The starting design is an antibody Fv that sits against strands and loops of a quercetin dioxygenase-like cupin family protein from Actinomycetes.

Target: MDKKSLTAVARQQLKLAATATSGRSSQTLYGGHTHSLRQTVIALTAGQSLAEHENPGEATLQVLTGTLTVISGVNEWKGSPGDLLVVPAARHSVKAIDDVVFLLTVAK

Starting design: VH: QVQLVQSGAEVKKPGSSVKVSCKASGGTLSGYYVHWVRQAPGQGLEWMGEIDTPLGVVDYNQRFKGRVTITADESTSTAYMELSSLRSEDTAVYYCARDADPDLTGVMGIWGQGTLVTVSS VL: DIVMTQTPLSLSVTPGQPASISCRSSQSLLASNGKTYLHWYLQKPGQSPQLLIYEASNRYSGVPDRFSGSGSGTDFTLKISRVEAEDVGVYYCMQAFEYPFTFGQGTKLEIK

Predicted complex (target, then binder):
Amino acid sequence: MDKKSLTAVARQQLKLAATATSGRSSQTLYGGHTHSLRQTVIALTAGQSLAEHENPGEATLQVLTGTLTVISGVNEWKGSPGDLLVVPAARHSVKAIDDVVFLLTVAK
Amino acid sequence: QVQLVQSGAEVKKPGSSVKVSCKASGGTLSGYYVHWVRQAPGQGLEWMGEIDTPLGVVDYNQRFKGRVTITADESTSTAYMELSSLRSEDTAVYYCARDADPDLTGVMGIWGQGTLVTVSS
Amino acid sequence: DIVMTQTPLSLSVTPGQPASISCRSSQSLLASNGKTYLHWYLQKPGQSPQLLIYEASNRYSGVPDRFSGSGSGTDFTLKISRVEAEDVGVYYCMQAFEYPFTFGQGTKLEIK
């Protein structure tokens, strides 16, 4: 049985995002091409975003630290630490309000 | 027919960085994984990482830890790979490749022409 | 990391004769979904790699039927039933079972 600390991973990914030119970092904790379930920790520095996209399947977003907004058309959903957002099937984007880390879970 | 067209050859000094582009023509990158693979002169192939274009999620070969950044811009159907803190051993041809089919993930069916990056003082 | 070992590293073949290339992985590439994450590529002189065989045994679109792949678990084989001049180049096996994806060292095929 593998165990990962989301708290430790979140701290590490924030450090990597802060030094990355893109202001982003990620680490897949479970998944890959042999699994239908994928869980990825994503860090964005303040003001960075994931551009508008569609999920490849059902997805949730759990905010670990910081705050973000999910945007789809005219709708916005703000997320704070401890929030779980069910990601819309429609095209959407994610914007960091401040330095944020979230867990993205996708079932393909 | 989809083609991946990469940016031109580059000559770089040690310690600098390089950003290689990979643009899809006659098709899309959306819904596909895009990979970056390099080949040093006279050597084999080395996988550098991949990006899930819709989500922007990247999984890197940890050998390049902290030096490689892979991104994509769906609006222009272009993927990018940036390698920083260049060393002479980073001299290689850099290829982008897209999965053959959305259901054949990790199966690099479409390859760019390659971009030679030469790192010399 | 999964180590991929190819043998032989070099082949010299008379046109019209068969060729066989072996690839061994340091662990099984068979996933619980029943798929085997082993793929074969050919890099012709001066060209980008091109996909030949995916999931151990499936020929990619446009690949001649003289190419075939077989094997399971950790041992895989690429066969060319009748080598032609256009088959020269370096053949690579690759695993996409776990990160990082890794290639074998390559097998150079030449015509004698």
């Amino acid at each position: 049985m593998d165990k990962k600390s989301l708290t430790a991973v979140a701290r590490q990914q924030l450090k990597l995002a802060a030094t990355a030119t893109s202001g982003r970092s990620s680490q897949t904790l479970y998944g890959g091409h042999t699994h239908s379930l994928r869980q990825t920790v994503i860090a964005l520095t303040a003001g960075q975003s994931l551009a508008e996209h569609e999920n490849p399947g059902e997805a949730t977003l759990q905010v670990l630290t910081g705050t973000l907004t999910v945007i789809s058309g005219v709708n916005e959903w703000k997320g704070s630490p401890g929030d779980l957002l069910v990601v819309p099937a429609a095209r959407h984007s994610v914007k960091a309000i401040d330095d944020v880390v979230f867990l993205l879970t996708v079932a393909k | 027919q989809v083609q991946l067209v990469q940016s031109g050859a580059e000559v770089k000094k040690p310690g600098s960085s390089v950003k290689v582009s990979c643009k899809a023509s006659g098709g899309t990158l959306s819904g596909y994984y895009v990979h970056w693979v390099r080949q040093a002169p006279g050597q084999g192939l080395e996988w550098m990482g991949e990006i899930d274009t819709p989500l922007g999620v990247v999984d890197y070969n940890q050998r390049f830890k902290g030096r490689v950044t892979i991104t994509a811009d769906e609006s222009t159907s272009t993927a990018y790979m940036e390698l920083s803190s260049l060393r002479s051993e980073d001299t290689a041809v850099y290829y982008c490749a897209r999965d053959a089919d959305p259901d054949l993930t990790g199966v690099m069916g479409i390859w760019g022409q390659g971009t030679l990056v030469t790192v010399s003082s | 990391d999964i180590v991929m070992t190819q043998t032989p590293l070099s082949l010299s073949v008379t046109p019209g004769q068969p060729a066989s290339i072996s690839c061994r992985s340091s662990q099984s590439l068979l996933a619980s979904n029943g798929k085997t994450y082993l793929h074969w590529y050919l890099q012709k002189p001066g060209q980008s790699p091109q996909l030949l065989i995916y999931e151990a045994s499936n020929r990619y679109s446009g690949v001649p039927d003289r190419f075939s792949g077989s094997g399971s678990g950790t041992d895989f084989t690429l066969k060319i039933s009748r080598v032609e001049a256009e088959d020269v180049g370096v053949y690579y096996c690759m695993q996409a079972f776990e990160y990082p994806f890794t290639f074998g060292q390559g097998t150079k095929l030449e015509i004698k």

Numbering is sequential along each chain, and binder residues are marked VH or VL. CDR-H2 lies across the target's strands, where VH D52 and D59 form salt bridges with target R38. Both chains surround target H33, and VL also meets neighbouring T34. All structures are computed, and every verdict on binding comes from scoring a modelled interface, not from measurement.

## Alanine and threonine

What does VH Y33→A/L55→T do?

Predicted affinity decreases. VH Y33 ordinarily rests on target H33 and hydrogen-bonds to R38, while VH L55 meets target H53 and L104. Smaller side chains plausibly forfeit these contacts, but the variant cannot be placed reliably.

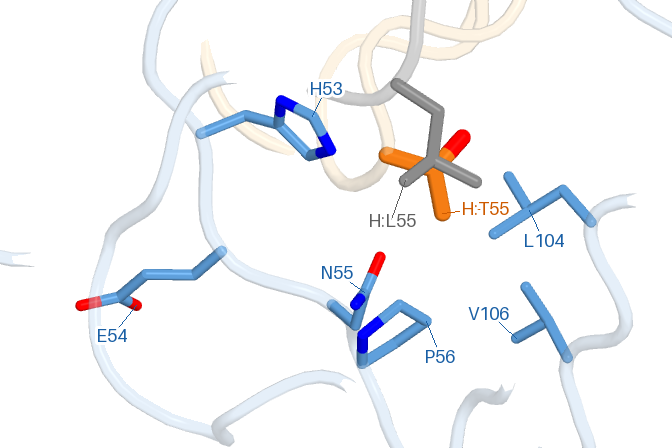
VH L55→T, old side chain gray and new orange, with target residues including H53 and L104 in blue. The close-ups each come from a single predicted structure, whose polar contacts are dashed; the discussion ignores those that don't recur across predictions.

## Leucine and tyrosine

How does VH E50→L/L55→Y fare?

It ranks worse than the start. Leucine cannot reproduce the hydrogen bond from VH E50 to target H33, though without a dependable model either edit could be responsible.

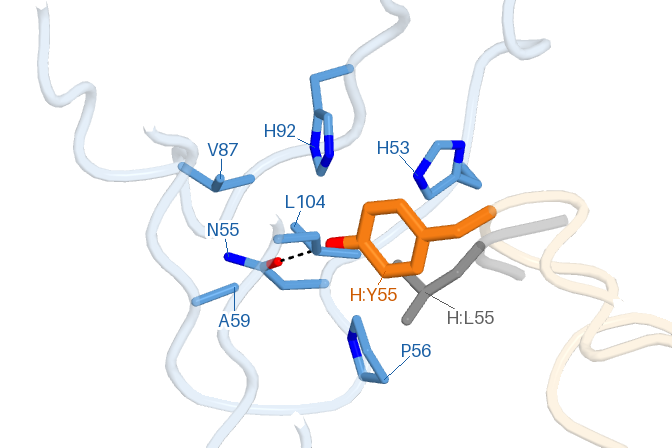
VH L55→Y near target H53, V87 and L104.

## An added charge

Does VH G56→E make a difference?

The ranking hardly moves. Glycine has no consistent contact, and glutamate forms a salt bridge with target R24, perhaps too exposed to solvent to count. The start remains the incumbent.

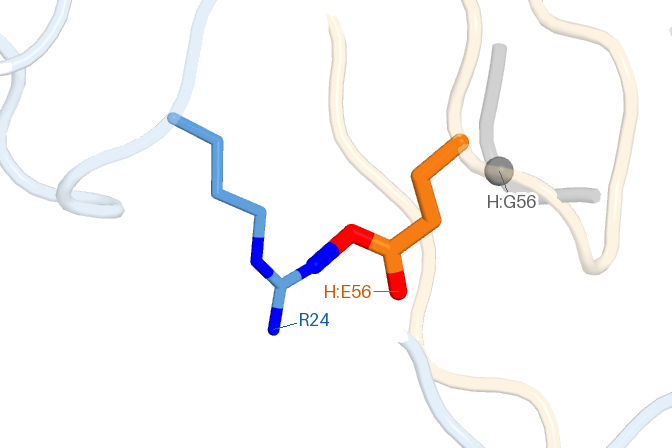
VH G56→E with target R24.

## Replacing a proline

What about VH P54→T?

Predicted binding is about the same, and the edit is set aside. Proline's packing and backbone hydrogen bond with target H53 give way to glancing contact. VH D59 gains a hydrogen bond to the target T28 backbone, possibly compensating.

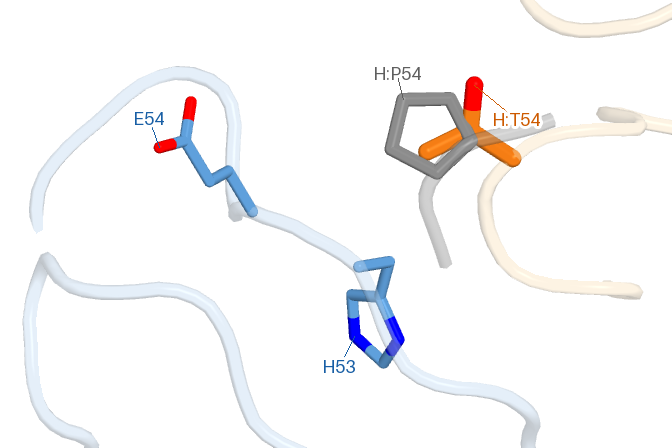
VH P54→T beside target H53 and E54.

## Both third loops

Where does VH G106→Y/VL Y99→Q land?

It is inferior by the score. In the incumbent, VH G106 grazes target H33 and VL Y99 lies against target G32 and H33. Crowding or lost aromatic packing could be the cause, but the new arrangement is uncertain.

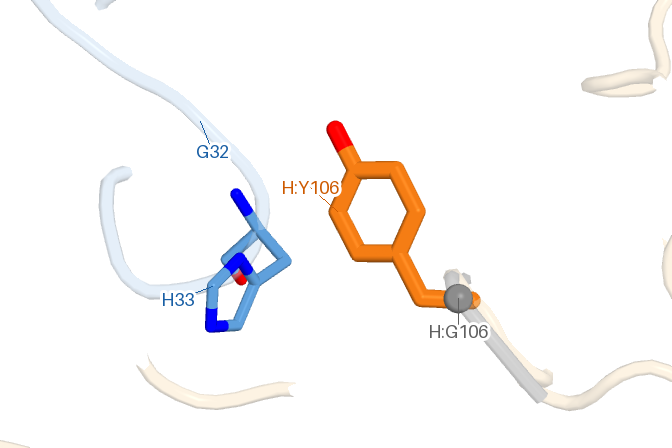
VH G106→Y near target G32 and H33.

## Two tryptophans

What follows from VH L55→W/VL Y99→W?

Predicted affinity increases greatly, and this design becomes the incumbent. Where leucine meets target H53 and L104, VH W55 reaches target L50, V87, H92 and L104. VL W99 keeps target G32 and trades H33 for T28 and G31, while VH D52 adds packing against target R38. The larger rings probably cover these surfaces more fully, though neither edit can claim the gain alone.

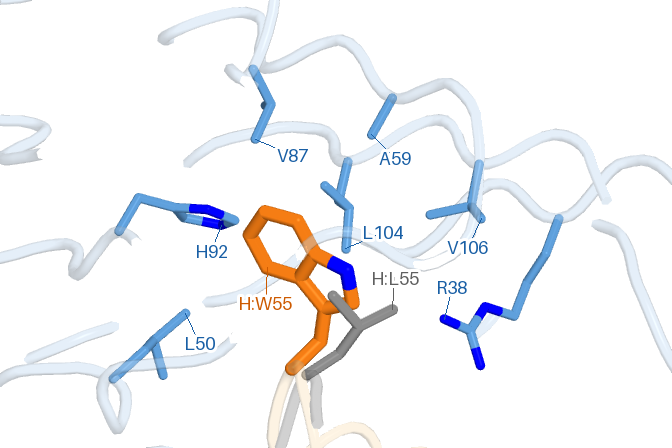
VH L55→W among target L50, V87, H92 and L104.

## Leucine and glycine

How does VH W55→L/T105→G compare?

It ranks about level, so the incumbent stays. Leucine meets target H53 in place of tryptophan's broader patch, glycine loses threonine's hydrogen bond to target H33, and VH D52 loses its packing on target R38. These losses do not explain the tie, which hints that VL W99 contributes to the preceding gain.

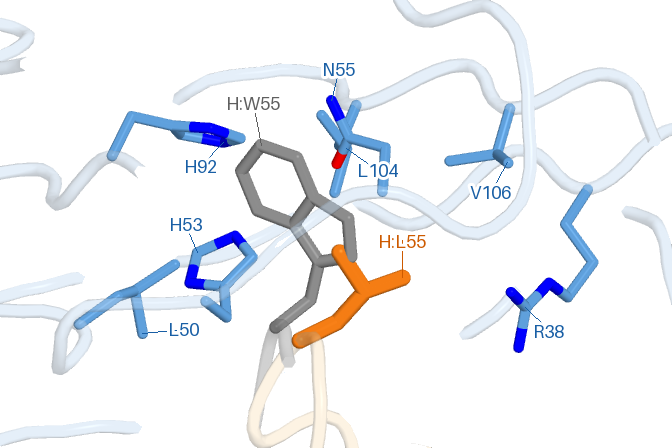
VH W55→L with target L50, H53, H92 and L104.

## Glutamate beside tryptophan

Does VH G56→E matter next to VH W55?

Predicted affinity is essentially unchanged, and glycine stays. A faint contact with target S26 gives way to the R24 salt bridge, and VH W55 picks up target H53, without evident benefit.

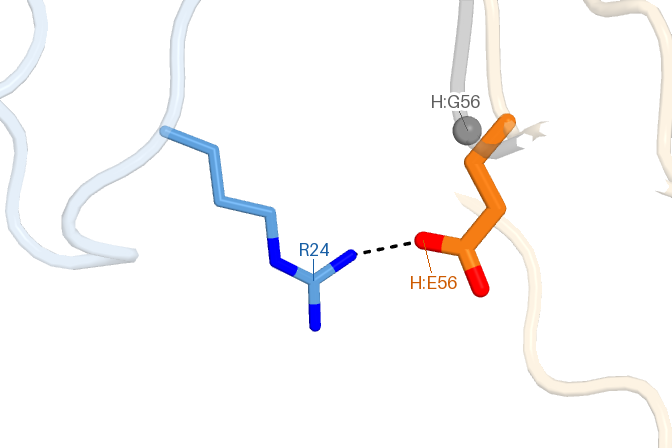
VH G56→E and target R24.

## A hydroxyl in CDR-L3

What is the effect of VL A96→S?

The design ranks better and takes over as incumbent. Alanine and serine both merely brush target H33, so the contacts leave this gain unexplained.

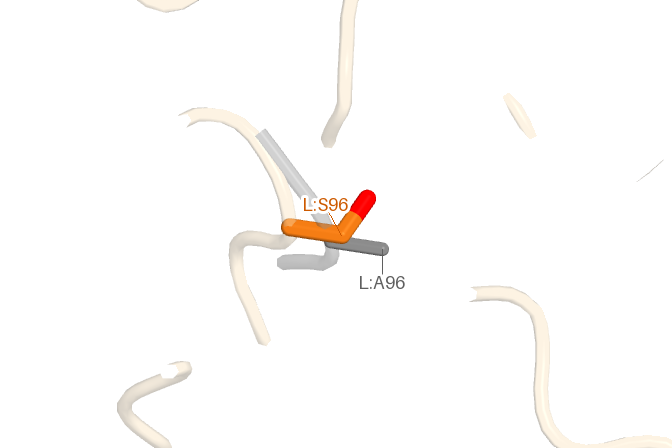
VL A96→S, with no target residue near enough to draw.

## Glutamate with serine present

And VH G56→E on this incumbent?

The two are about equal by the score, so the edit is dropped. Glutamate again pairs with target R24 where glycine has no stable partner. The cost of stripping water from the charges may cancel their attraction.

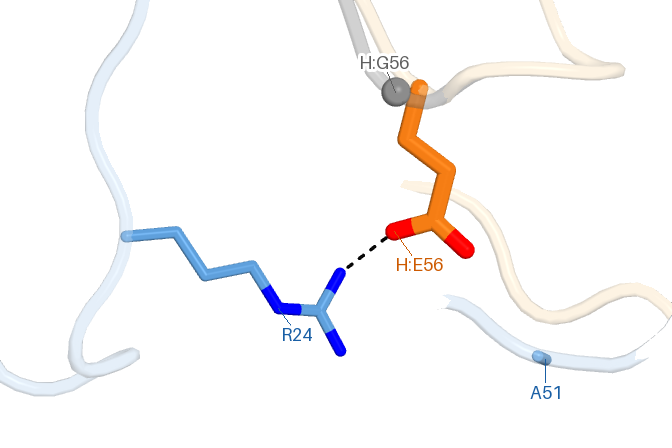
VH G56→E near target R24 and A51.

## Larger CDR-H2 side chains

What happens with VH D52→E/V58→F?

Predicted binding is weaker. Glutamate keeps the salt bridge to target R38 but loses aspartate's packing against it, while phenylalanine, like valine, only skims target S26. The longer acid may fit less snugly, although the edits are not separated.

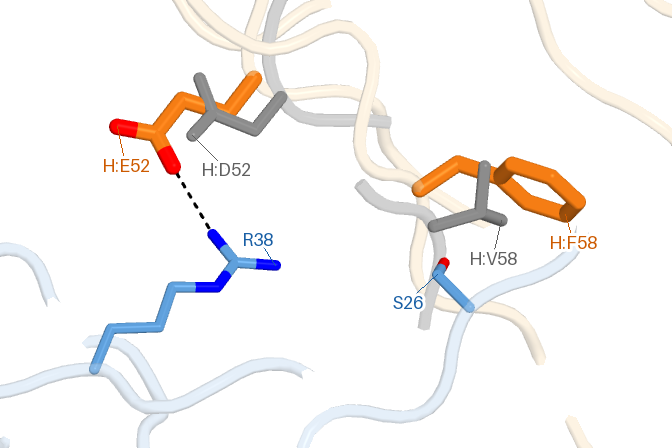
VH D52→E/V58→F with target S26 and R38.

## Threonine and methionine

How does VH P54→T/VL F101→M perform?

It is superior by the score, and both edits carry forward. VH T54 keeps the backbone hydrogen bond to target H53 and adds packing on H53 and P56. VL M101 largely gives up phenylalanine's contact with target H33, and VL Y37 loses its hydrogen bond to that residue's backbone. Threonine's packing may help, but that edit alone is neutral in the starting design, so the credit is uncertain.

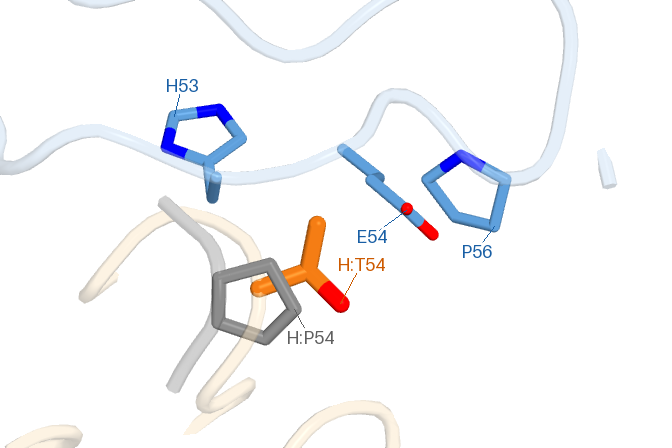
VH P54→T against target H53, E54 and P56.

## A different ring

What does VH W55→Y change?

Predicted affinity decreases. Tyrosine retains target H53, L104 and V106 and hydrogen-bonds to N55, but loses A59 and V87. Nonpolar coverage appears to be worth more here than the added polar bond.

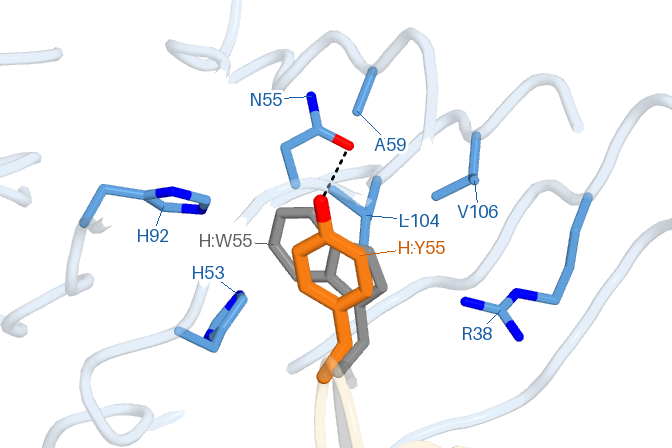
VH W55→Y among target H53, N55, A59, L104 and V106.

## An edit in each chain

Where does VH D52→T/VL S96→G rank?

It ranks worse. Threonine loses the salt bridge and packing with target R38, while glycine, like serine, grazes target H33 and T34. VH T54 also loses target P56, and VH W55 loses target A59 and V106, although VL Y37 regains its hydrogen bond. CDR-H2 may be loosening, and removing the serine could cost something too.

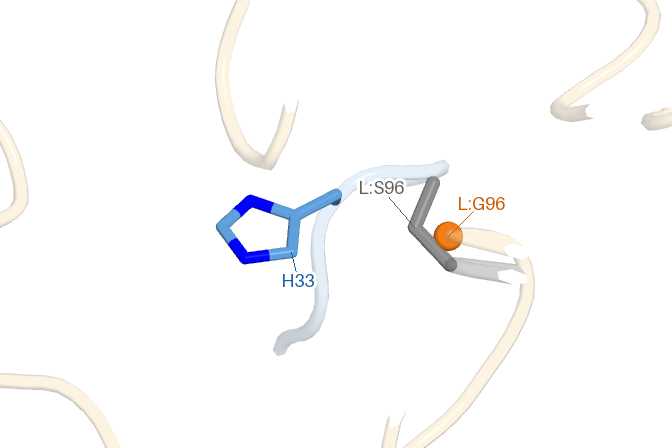
VL S96→G near target H33.

## Smaller CDR-H2 side chains

What comes of VH W55→L/V57→G?

Predicted binding is far weaker. Of tryptophan's partners, leucine keeps only target L104, and glycine reduces valine's packing on target R38 and T40 to a light touch. VH D59 gains a salt bridge to target R38, evidently too little to compensate. Since VH W55→L is tolerated in an earlier pairing, the lost valine or the changed background may matter considerably.

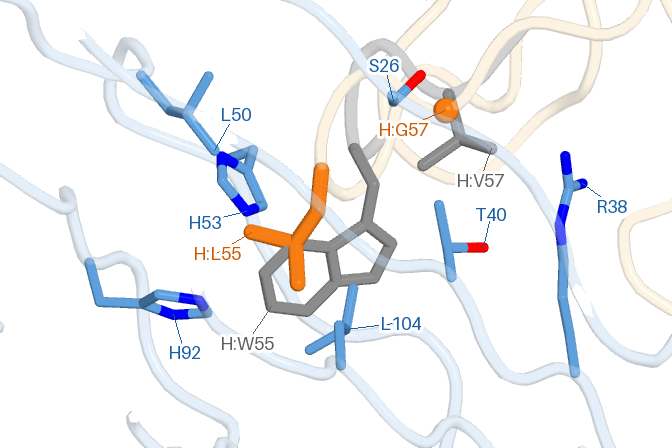
VH W55→L/V57→G with target R38, T40, H53 and L104.

## What the target favors

The best design overall carries VH P54→T/L55→W and VL A96→S/Y99→W/F101→M. It ranks far better than the start, and its interface is modelled with confidence.

Final design: VH: QVQLVQSGAEVKKPGSSVKVSCKASGGTLSGYYVHWVRQAPGQGLEWMGEIDTTWGVVDYNQRFKGRVTITADESTSTAYMELSSLRSEDTAVYYCARDADPDLTGVMGIWGQGTLVTVSS VL: DIVMTQTPLSLSVTPGQPASISCRSSQSLLASNGKTYLHWYLQKPGQSPQLLIYEASNRYSGVPDRFSGSGSGTDFTLKISRVEAEDVGVYYCMQSFEWPMTFGQGTKLEIK

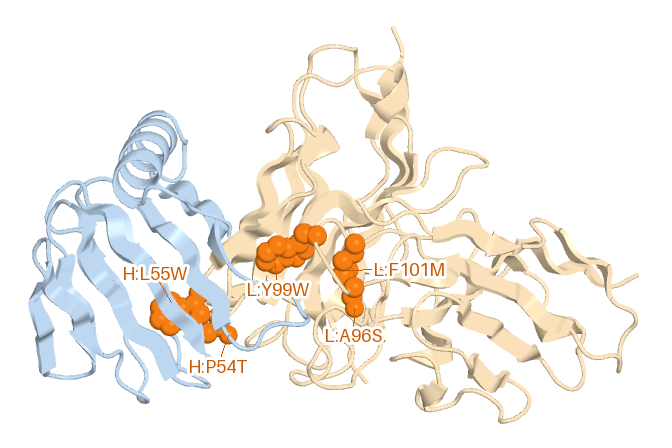
The final complex, target pale blue and binder pale orange, with side chains that differ from the start as orange spheres.

The predictions favor a CDR-H2 with tryptophan at VH 55 against target A59, V87, L104 and V106, a short acid at VH 52 paired with target R38, and valine at VH 57 over target R38 and T40. Around target H33 and T34, the best design keeps hydrogen bonds from VH E50 and T105 and aromatic packing from VH Y33, VL Y37 and VL F97, with VL W99 alongside. Serine is preferred to alanine at VL 96, while VH T54 and VL M101 are supported only as a pair.

The predictions discourage replacing VH W55 with tyrosine and, on the evidence of paired edits, altering VH D52, shrinking VH Y33 or V57, removing the VH E50 acid, or combining a bulky VH 106 with glutamine at VL 99. A salt bridge from VH 56 to target R24 brings no predicted advantage in any background tried.